The target is an acyl-CoA thioesterase domain-containing protein from Catenulispora.

Target sequence: MSEPFYRRVGDTAFEPTQATESPWDQSLQHGGPPSALLLGEIEKVTAGHGRIASAQIDFLGVIPRKTGTVEVRTLRPGRRVRLDAATLTIDGKVAAEARCWTIATNPGAEKQVEHRTVALPAIPDAAPDLSLIH

Starting minibinder sequence: SSDGDADYKARVTINVDADGNTTYRIELTVEVDEDDDFDEEDLEKLLARAYADVTGVPPPDEVIEEIKKEVKKAKGKKKKVTAVFEFTVPAVEQ

Computed backbone of the complex, before any changes:
Amino acid sequence: MSEPFYRRVGDTAFEPTQATESPWDQSLQHGGPPSALLLGEIEKVTAGHGRIASAQIDFLGVIPRKTGTVEVRTLRPGRRVRLDAATLTIDGKVAAEARCWTIATNPGAEKQVEHRTVALPAIPDAAPDLSLIH
Amino acid sequence: SSDGDADYKARVTINVDADGNTTYRIELTVEVDEDDDFDEEDLEKLLARAYADVTGVPPPDEVIEEIKKEVKKAKGKKKKVTAVFEFTVPAVEQ
Repeated sequence: MSEPFYRRVGDTAFEPTQATESPWDQSLQHGGPPSALLLGEIEKVTAGHGRIASAQIDFLGVIPRKTGTVEVRTLRPGRRVRLDAATLTIDGKVAAEARCWTIATNPGAEKQVEHRTVALPAIPDAAPDLSLIH
Repeated sequence: SSDGDADYKARVTINVDADGNTTYRIELTVEVDEDDDFDEEDLEKLLARAYADVTGVPPPDEVIEEIKKEVKKAKGKKKKVTAVFEFTVPAVEQ
């Protein structure tokens, strides 16, 4: 596991490595790497402000294993709670979008936020808990 | 050859509690414009592909059985089929 998912090749441009390939189709990325990329780029904007409380990622189609660009926007600034978004674009088409609520990790204490970030694992291969499906 | 995209949408919702436990909710939707042109097996395959594309792993048997149930419920009367999966990953320190 020494190969990263992406190499940054421009200010907002990222080239996927072979580690991103989908087991279904080698020309595509599976959902884990783009999710980690989008949330990771959001976290660079939040710069240790807090932790991710919730996020939503929409996959708008297949994601080619090609260089893409990520744009990050702050939708709602705030010290305690903020909302940020990121968009992955490949070949001029939006492939995925993320929105992320970040909350301060140090409530009630004046400590600086100490680089405590949530690791964004790949989606596990464990069976889902089907008791919660409607 | 590069224009043949899969006809599914997916949404992943991630919720992280104060202890760092993470709950993933995966919603897979297949829209079919002509319901009578698809049989159940074709819809099952497309949802299974959507699961694999989103998660990076082949769907386990439990997921396949749930997909089959959702496709059977639709029975060609609906223009979309939705399967939902949820799981929680305990916090891990690295």

Every structure and outcome here is a computed prediction, not a laboratory measurement.

The first design changes the binder's valine 16 to aspartate, alanine 52 to glycine, glycine 56 to alanine and phenylalanine 87 to glutamine. Computed binding is essentially unaltered. Asp16 keeps the backbone hydrogen bond to target Ala53, which needs no particular side chain. Gln87 loses packing on target Ile123 and Pro124, perhaps offset by Ala56 settling against target Pro23 and His30. The starting binder remains the incumbent, the best design so far.

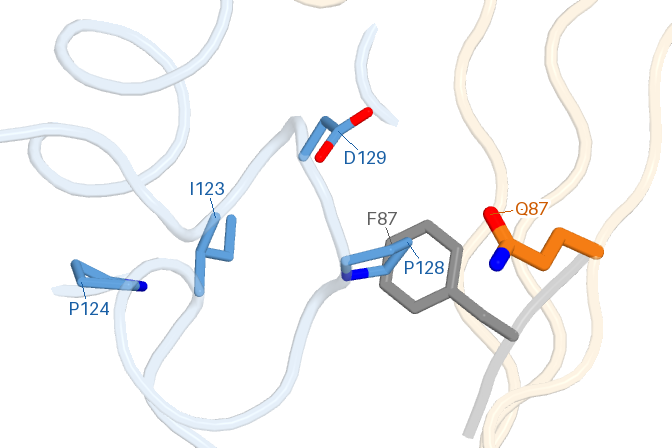
Phenylalanine 87 (gray, old) to glutamine (orange, new), with target Ile123, Pro124 and Pro128 (blue). Each close-up shows one of several predicted models, with close polar atoms joined by dashes; the discussion ignores those that don't recur across predictions.

Next come aspartate 19 to glutamate, glycine 56 to histidine, glutamate 62 to valine and phenylalanine 85 to valine. Predicted binding trails the incumbent's by far. Val85 loses the ring's hydrophobic contacts with target Pro128, Leu130 and Ile133. The binder shifts, and its Asp53 loses hydrogen bonds to target Ser22 and Gly31.

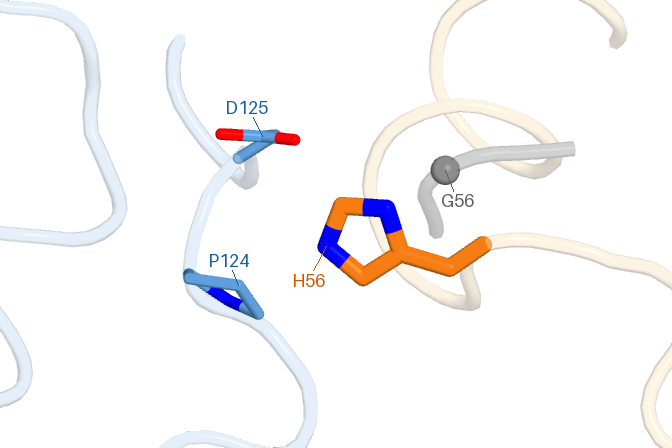
Glycine 56 to histidine near target Pro124 and Asp125, with the old binder overlaid on the new pose.

Changing lysine 9 to proline, arginine 49 to isoleucine and phenylalanine 85 to leucine confers greatly diminished predicted binding. Ile49 still meets target Trp24, but Leu85 makes no lasting contact and the binder sits differently. Proline, lacking a backbone NH, may also disturb the binder's first strand.

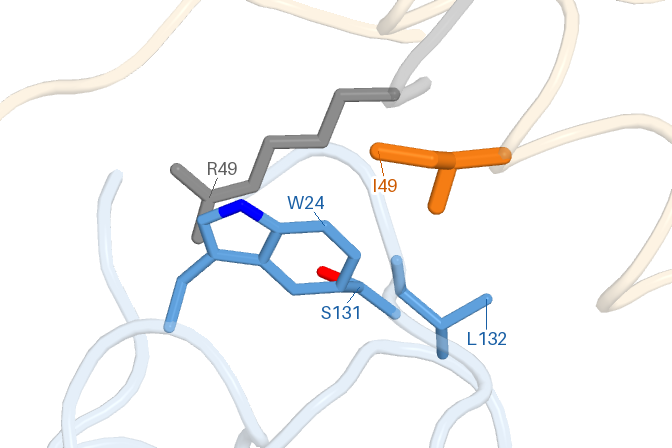
Arginine 49 to isoleucine with target Trp24, Ser131 and Leu132, the old binder overlaid on the new pose.

With valine 16 to isoleucine, aspartate 53 to asparagine and phenylalanine 87 to tyrosine, binding is expected to increase. The larger Ile16 adds packing on target Ile52 and a backbone hydrogen bond to target Arg51. Asn53 preserves the bonds to target Ser22 and Gly31, while Tyr87 trades packing for a hydrogen bond to the backbone of target Ala122. Any of these could contribute, and all carry forward in the new incumbent.

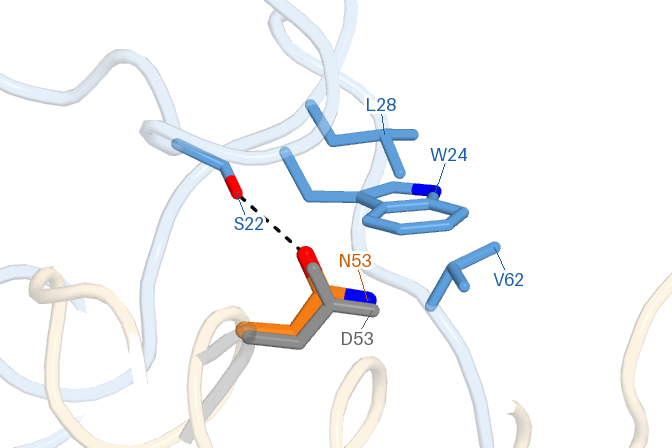
Aspartate 53 to asparagine, with target Ser22, Trp24 and Leu28.

For alanine 10 to leucine, arginine 11 to tyrosine, tyrosine 87 to isoleucine and valine 92 to aspartate, computed binding is far weaker. The binder cannot be placed reliably, so its new contacts are unknown. Removing Arg11's salt bridge to target Asp58 is one plausible cost; crowding target Phe59, where Ala10 rested, is another.

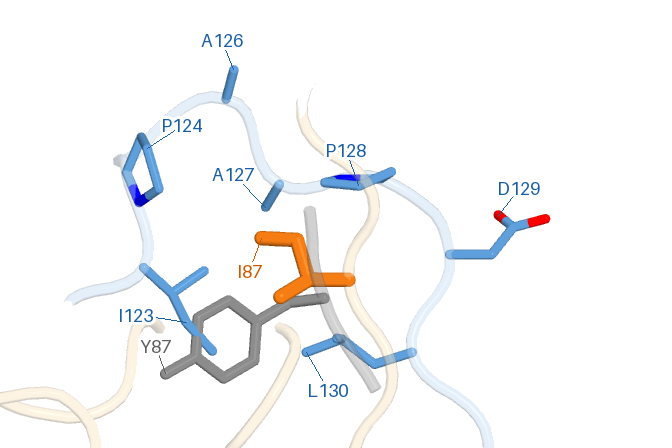
Tyrosine 87 to isoleucine, with target Ile123, Pro124 and Pro128.

A design with threonine 29 to glutamine, aspartate 36 to valine and glutamate 70 to lysine resembles the incumbent in predicted binding. Positions 29 and 36 stay off the interface. Lys70 gains a hydrogen bond to the backbone of target His134, but binder Ile14 loses packing on target Ile57. The substitutions are not kept.

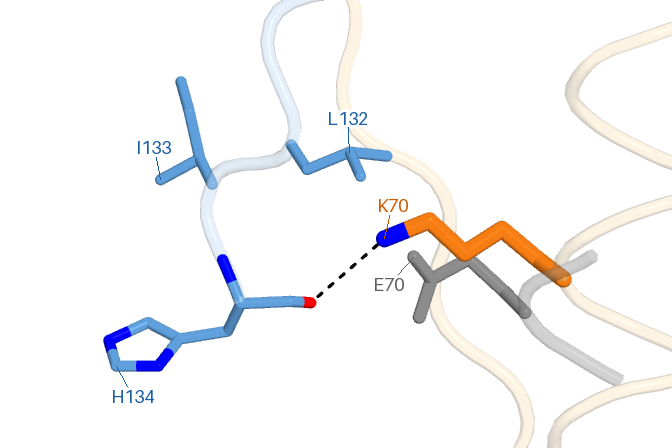
Glutamate 70 to lysine, with target Leu132, Ile133 and His134.

Judged against the incumbent, valine 54 to alanine, glycine 56 to methionine, glutamate 70 to aspartate and glutamate 86 to lysine diminish modelled binding. Met56 reaches target His30, but position 54, in the first helix, loses its backbone bond to target Gly31. The binder shifts, shedding strand packing on target Ile52 and Ile57, which may outweigh the gains.

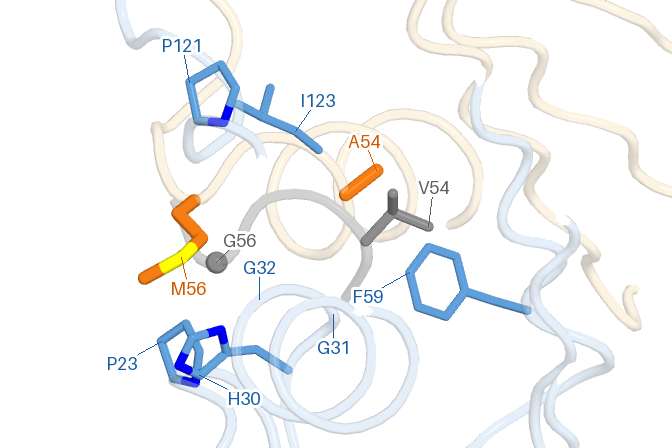
Glycine 56 to methionine and valine 54 to alanine, with target Pro23, His30 and Gly31.

After isoleucine 16 to phenylalanine, alanine 18 to asparagine, alanine 52 to aspartate and glutamate 86 to lysine, binding is expected to stay level. Phe16 reproduces isoleucine's contacts, Asn18 hydrogen-bonds to target Arg51 and Asp52 lies against target Trp24, while binder Val57 loses its packing on target Ile123. The incumbent stands.

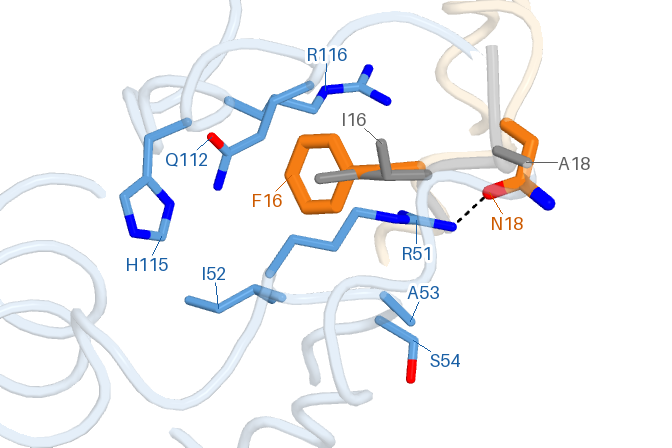
Isoleucine 16 to phenylalanine and alanine 18 to asparagine, with target Arg51, Ile52 and Ala53.

Glutamate 86 to aspartate, valine 92 to leucine and glutamine 94 to glutamate leave computed binding about the same. Position 86 exchanges packing on target Leu132 for a hydrogen bond to target His134. The tail positions only grazed the target and probably had little to lose. None is retained.

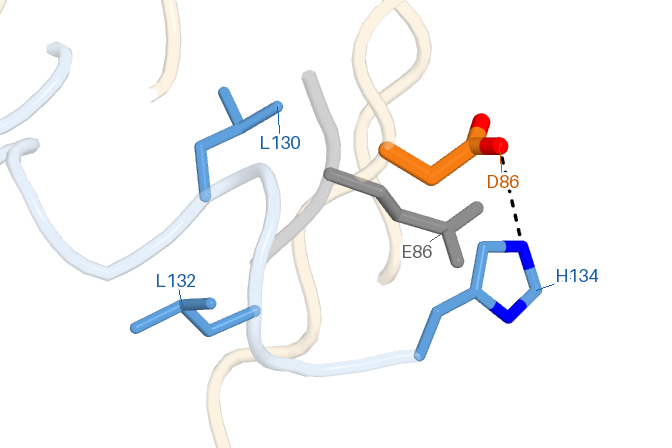
Glutamate 86 to aspartate, with target Leu130, Leu132 and His134.

Next come serine 2 to leucine, aspartate 33 to alanine, proline 58 to methionine and alanine 74 to arginine. Predicted binding surpasses the incumbent's. Where Pro58 made no lasting contact, the long, nonpolar Met58 extends from its loop onto target Pro23 and Trp24, and neighboring Val57 gains packing on target Ala122. The other substitutions lie off the interface, making methionine the likeliest contributor, though it is not tested alone. This design becomes the incumbent.

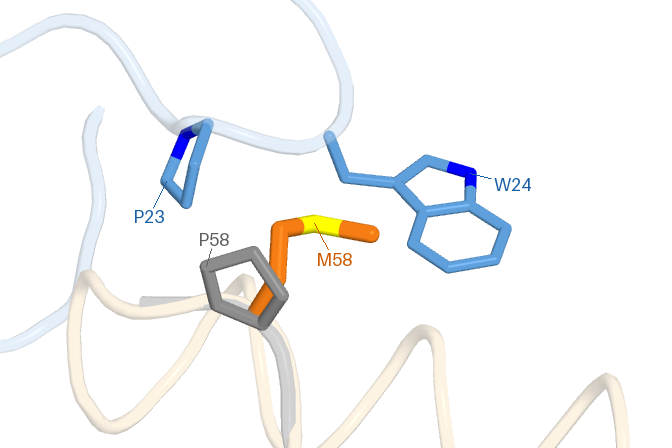
Proline 58 to methionine, with target Pro23 and Trp24.

Changing alanine 10 to proline, valine 57 to leucine and phenylalanine 85 to isoleucine sharply diminishes predicted binding. Pro10 keeps its contacts with target Phe59, and Ile85 gains packing on target Leu130 and Ile133. However, Leu57 loses target Ala122, and binder Tyr8 no longer rests on target Gly61 and Val62. Proline may distort the nearby strand, but the contacts do not fully explain so large a drop.

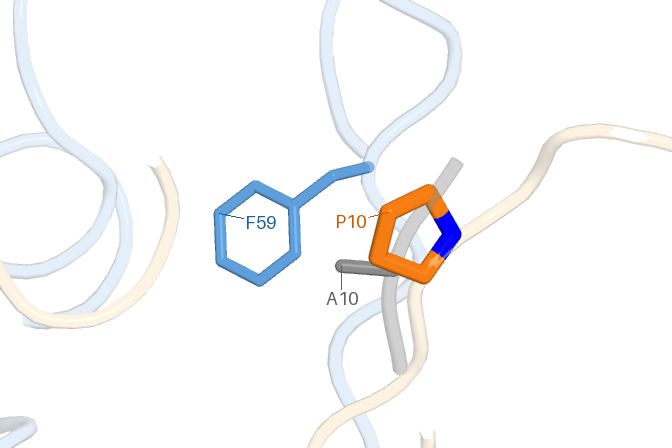
Alanine 10 to proline, with target Phe59.

With threonine 13 to tyrosine, alanine 52 to tyrosine, valine 63 to tryptophan and valine 84 to leucine, binding is expected to fall steeply. Each larger side chain finds a contact, with position 52 moving from target Trp24 to Pro23. Yet the binder shifts and its Val54 loses the backbone bond to target Gly31, suggesting that added bulk disrupts the existing fit.

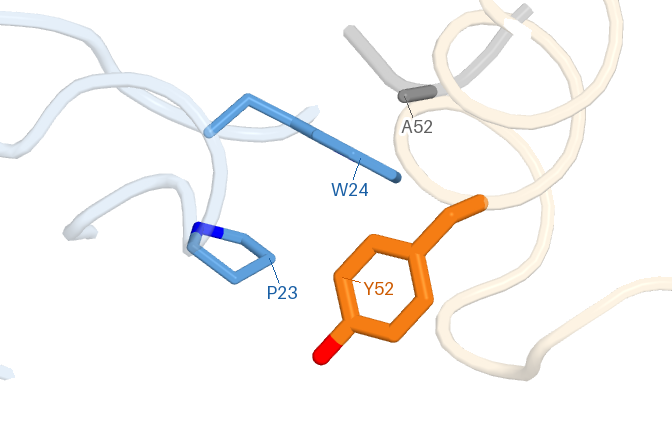
Alanine 52 to tyrosine, with target Pro23 and Trp24.

For tyrosine 8 to histidine, threonine 13 to serine, glycine 20 to tryptophan and threonine 22 to tyrosine, computed binding is weaker. The smaller His8 retains target Val62 but loses both packing and backbone bonding with target Gly61. Trp20 gains contact with target Arg51 and Arg116, apparently too little to compensate.

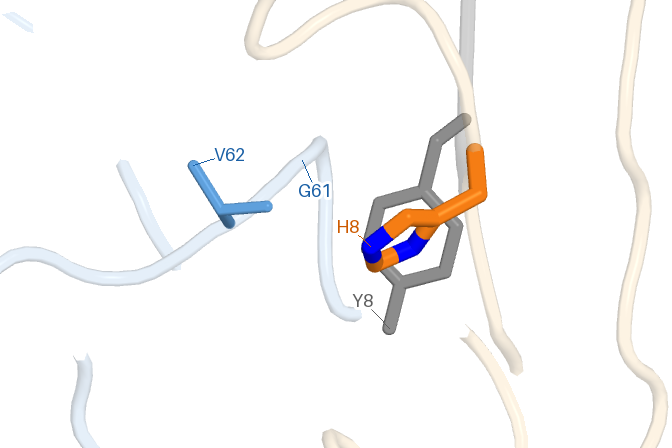
Tyrosine 8 to histidine, with target Gly61 and Val62.

A design with isoleucine 16 to tryptophan, alanine 52 to threonine and lysine 73 to serine roughly matches the incumbent in predicted binding. Trp16 spreads its broad ring along target Ile52 through Ala55. Thr52 picks up target Pro23 as binder Met58 loses it. Gains and losses seem to cancel, and the incumbent stays.

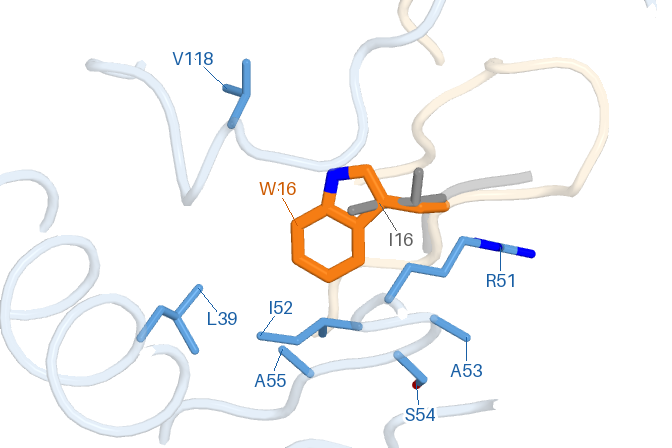
Isoleucine 16 to tryptophan, with target Leu39, Arg51 through Ala55 and Val118.

Against the incumbent, valine 12 to isoleucine, aspartate 17 to lysine, tyrosine 24 to arginine and arginine 49 to valine confer much poorer modelled binding. Ile12 keeps its backbone bond to target Ile57. Arg24 forfeits tyrosine's hydrogen bond to target Ala119 and packing on target Leu120 and Pro121, and approaches target Arg51, where like charges probably repel. The binder shifts, with Val49 meeting target Gly32 instead of Trp24.

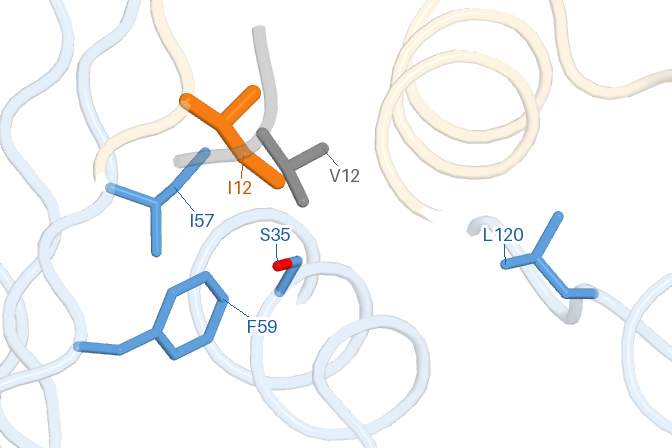
Valine 12 to isoleucine, with target Ile57, Phe59 and Leu120.

After tyrosine 8 to valine, glycine 56 to isoleucine and methionine 58 to proline, binding is expected to decrease. Val8 only brushes target Gly61 and Val62, Ile56 adds little, and Pro58 gives up target Pro23 and Trp24 as the binder moves. This fits a useful role for methionine without isolating it.

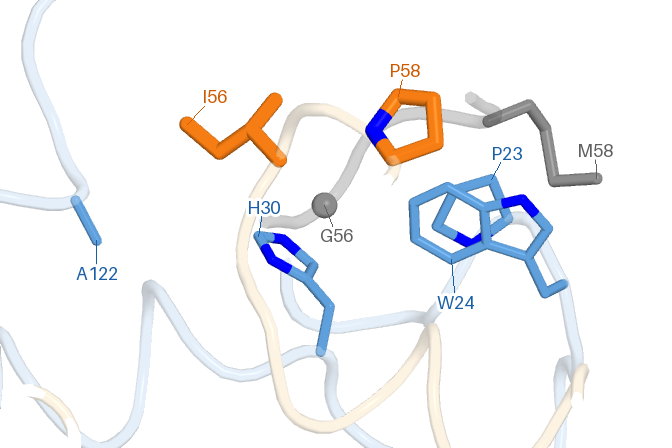
Glycine 56 to isoleucine and methionine 58 to proline, with target Pro23, Trp24 and His30.

Alanine 18 to glutamate, glutamate 44 to valine, asparagine 53 to aspartate and tyrosine 87 to lysine leave computed binding essentially unchanged. Despite a shift in pose, Asp53 keeps asparagine's bonds to target Ser22 and Gly31, suggesting that charge matters little here. Lys87 lies on target Pro124 instead of Pro121 and Ile123. The incumbent is retained.

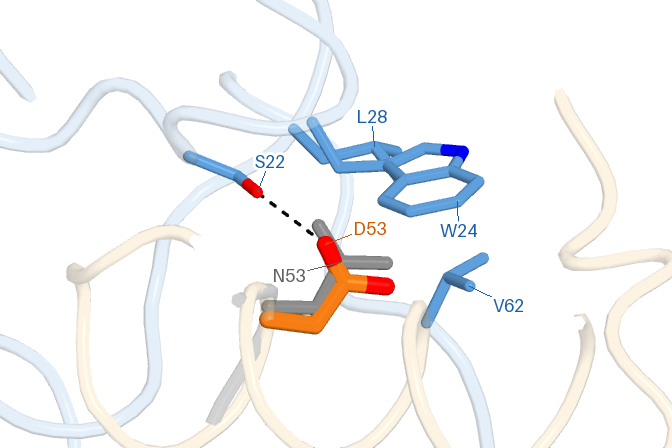
Asparagine 53 to aspartate, with target Ser22, Trp24 and Leu28.

With isoleucine 14 to threonine, asparagine 53 to glutamine and valine 84 to phenylalanine, predicted binding trails the incumbent's. Gln53 preserves its hydrogen bonds, and Phe84 still only skims target Ile133. The smaller, polar Thr14 keeps its backbone bond to target Ala55 but loses hydrophobic packing on target Ile57, a plausible source of the decline.

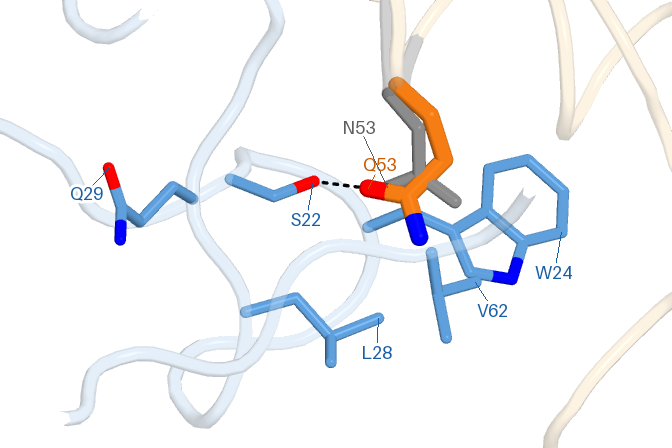
Asparagine 53 to glutamine, with target Ser22, Trp24 and Gln29.

The best design overall, predicted to bind better than the start, carries Leu2, Ile16, Ala33, Asn53, Met58, Arg74 and Tyr87.

Final sequence: SLDGDADYKARVTINIDADGNTTYRIELTVEVAEDDDFDEEDLEKLLARAYANVTGVMPPDEVIEEIKKEVKKRKGKKKKVTAVFEYTVPAVEQ

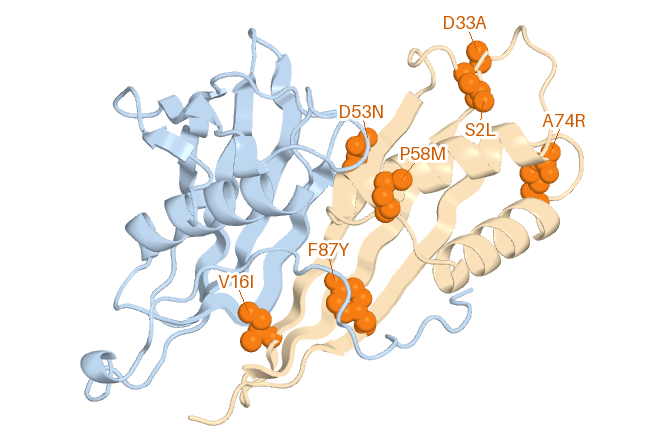
The final complex, with the target pale blue, the binder pale orange and side chains that differ from the start as orange spheres.

The predictions favor a binder strand whose positions 8, 10, 12, 14 and 16 pair backbone to backbone with target Gly61, Phe59, Ile57, Ala55 and Ala53. Along it, they favor tyrosine at 8, alanine at 10, arginine at 11 opposite target Asp58, and branched hydrophobic side chains at 12 and 14. Isoleucine suits position 16, though this site, like 87, accepts varied residues. Elsewhere, they favor binder Arg49, a compact residue at 52 and Met58 around target Trp24; asparagine or aspartate at 53, with Val54, bonding to the target's Ser22 and Gly31 region; and binder Tyr24, Val57 and Tyr87 against the target loop from Ala119 to Ile123.

Because substitutions come in groups, the cautions are inferences. The predictions disfavor proline in the binder's first strand, large side chains at 56, tyrosine at 52, positive charge at 24, and aliphatic replacements for Arg49 or Phe85.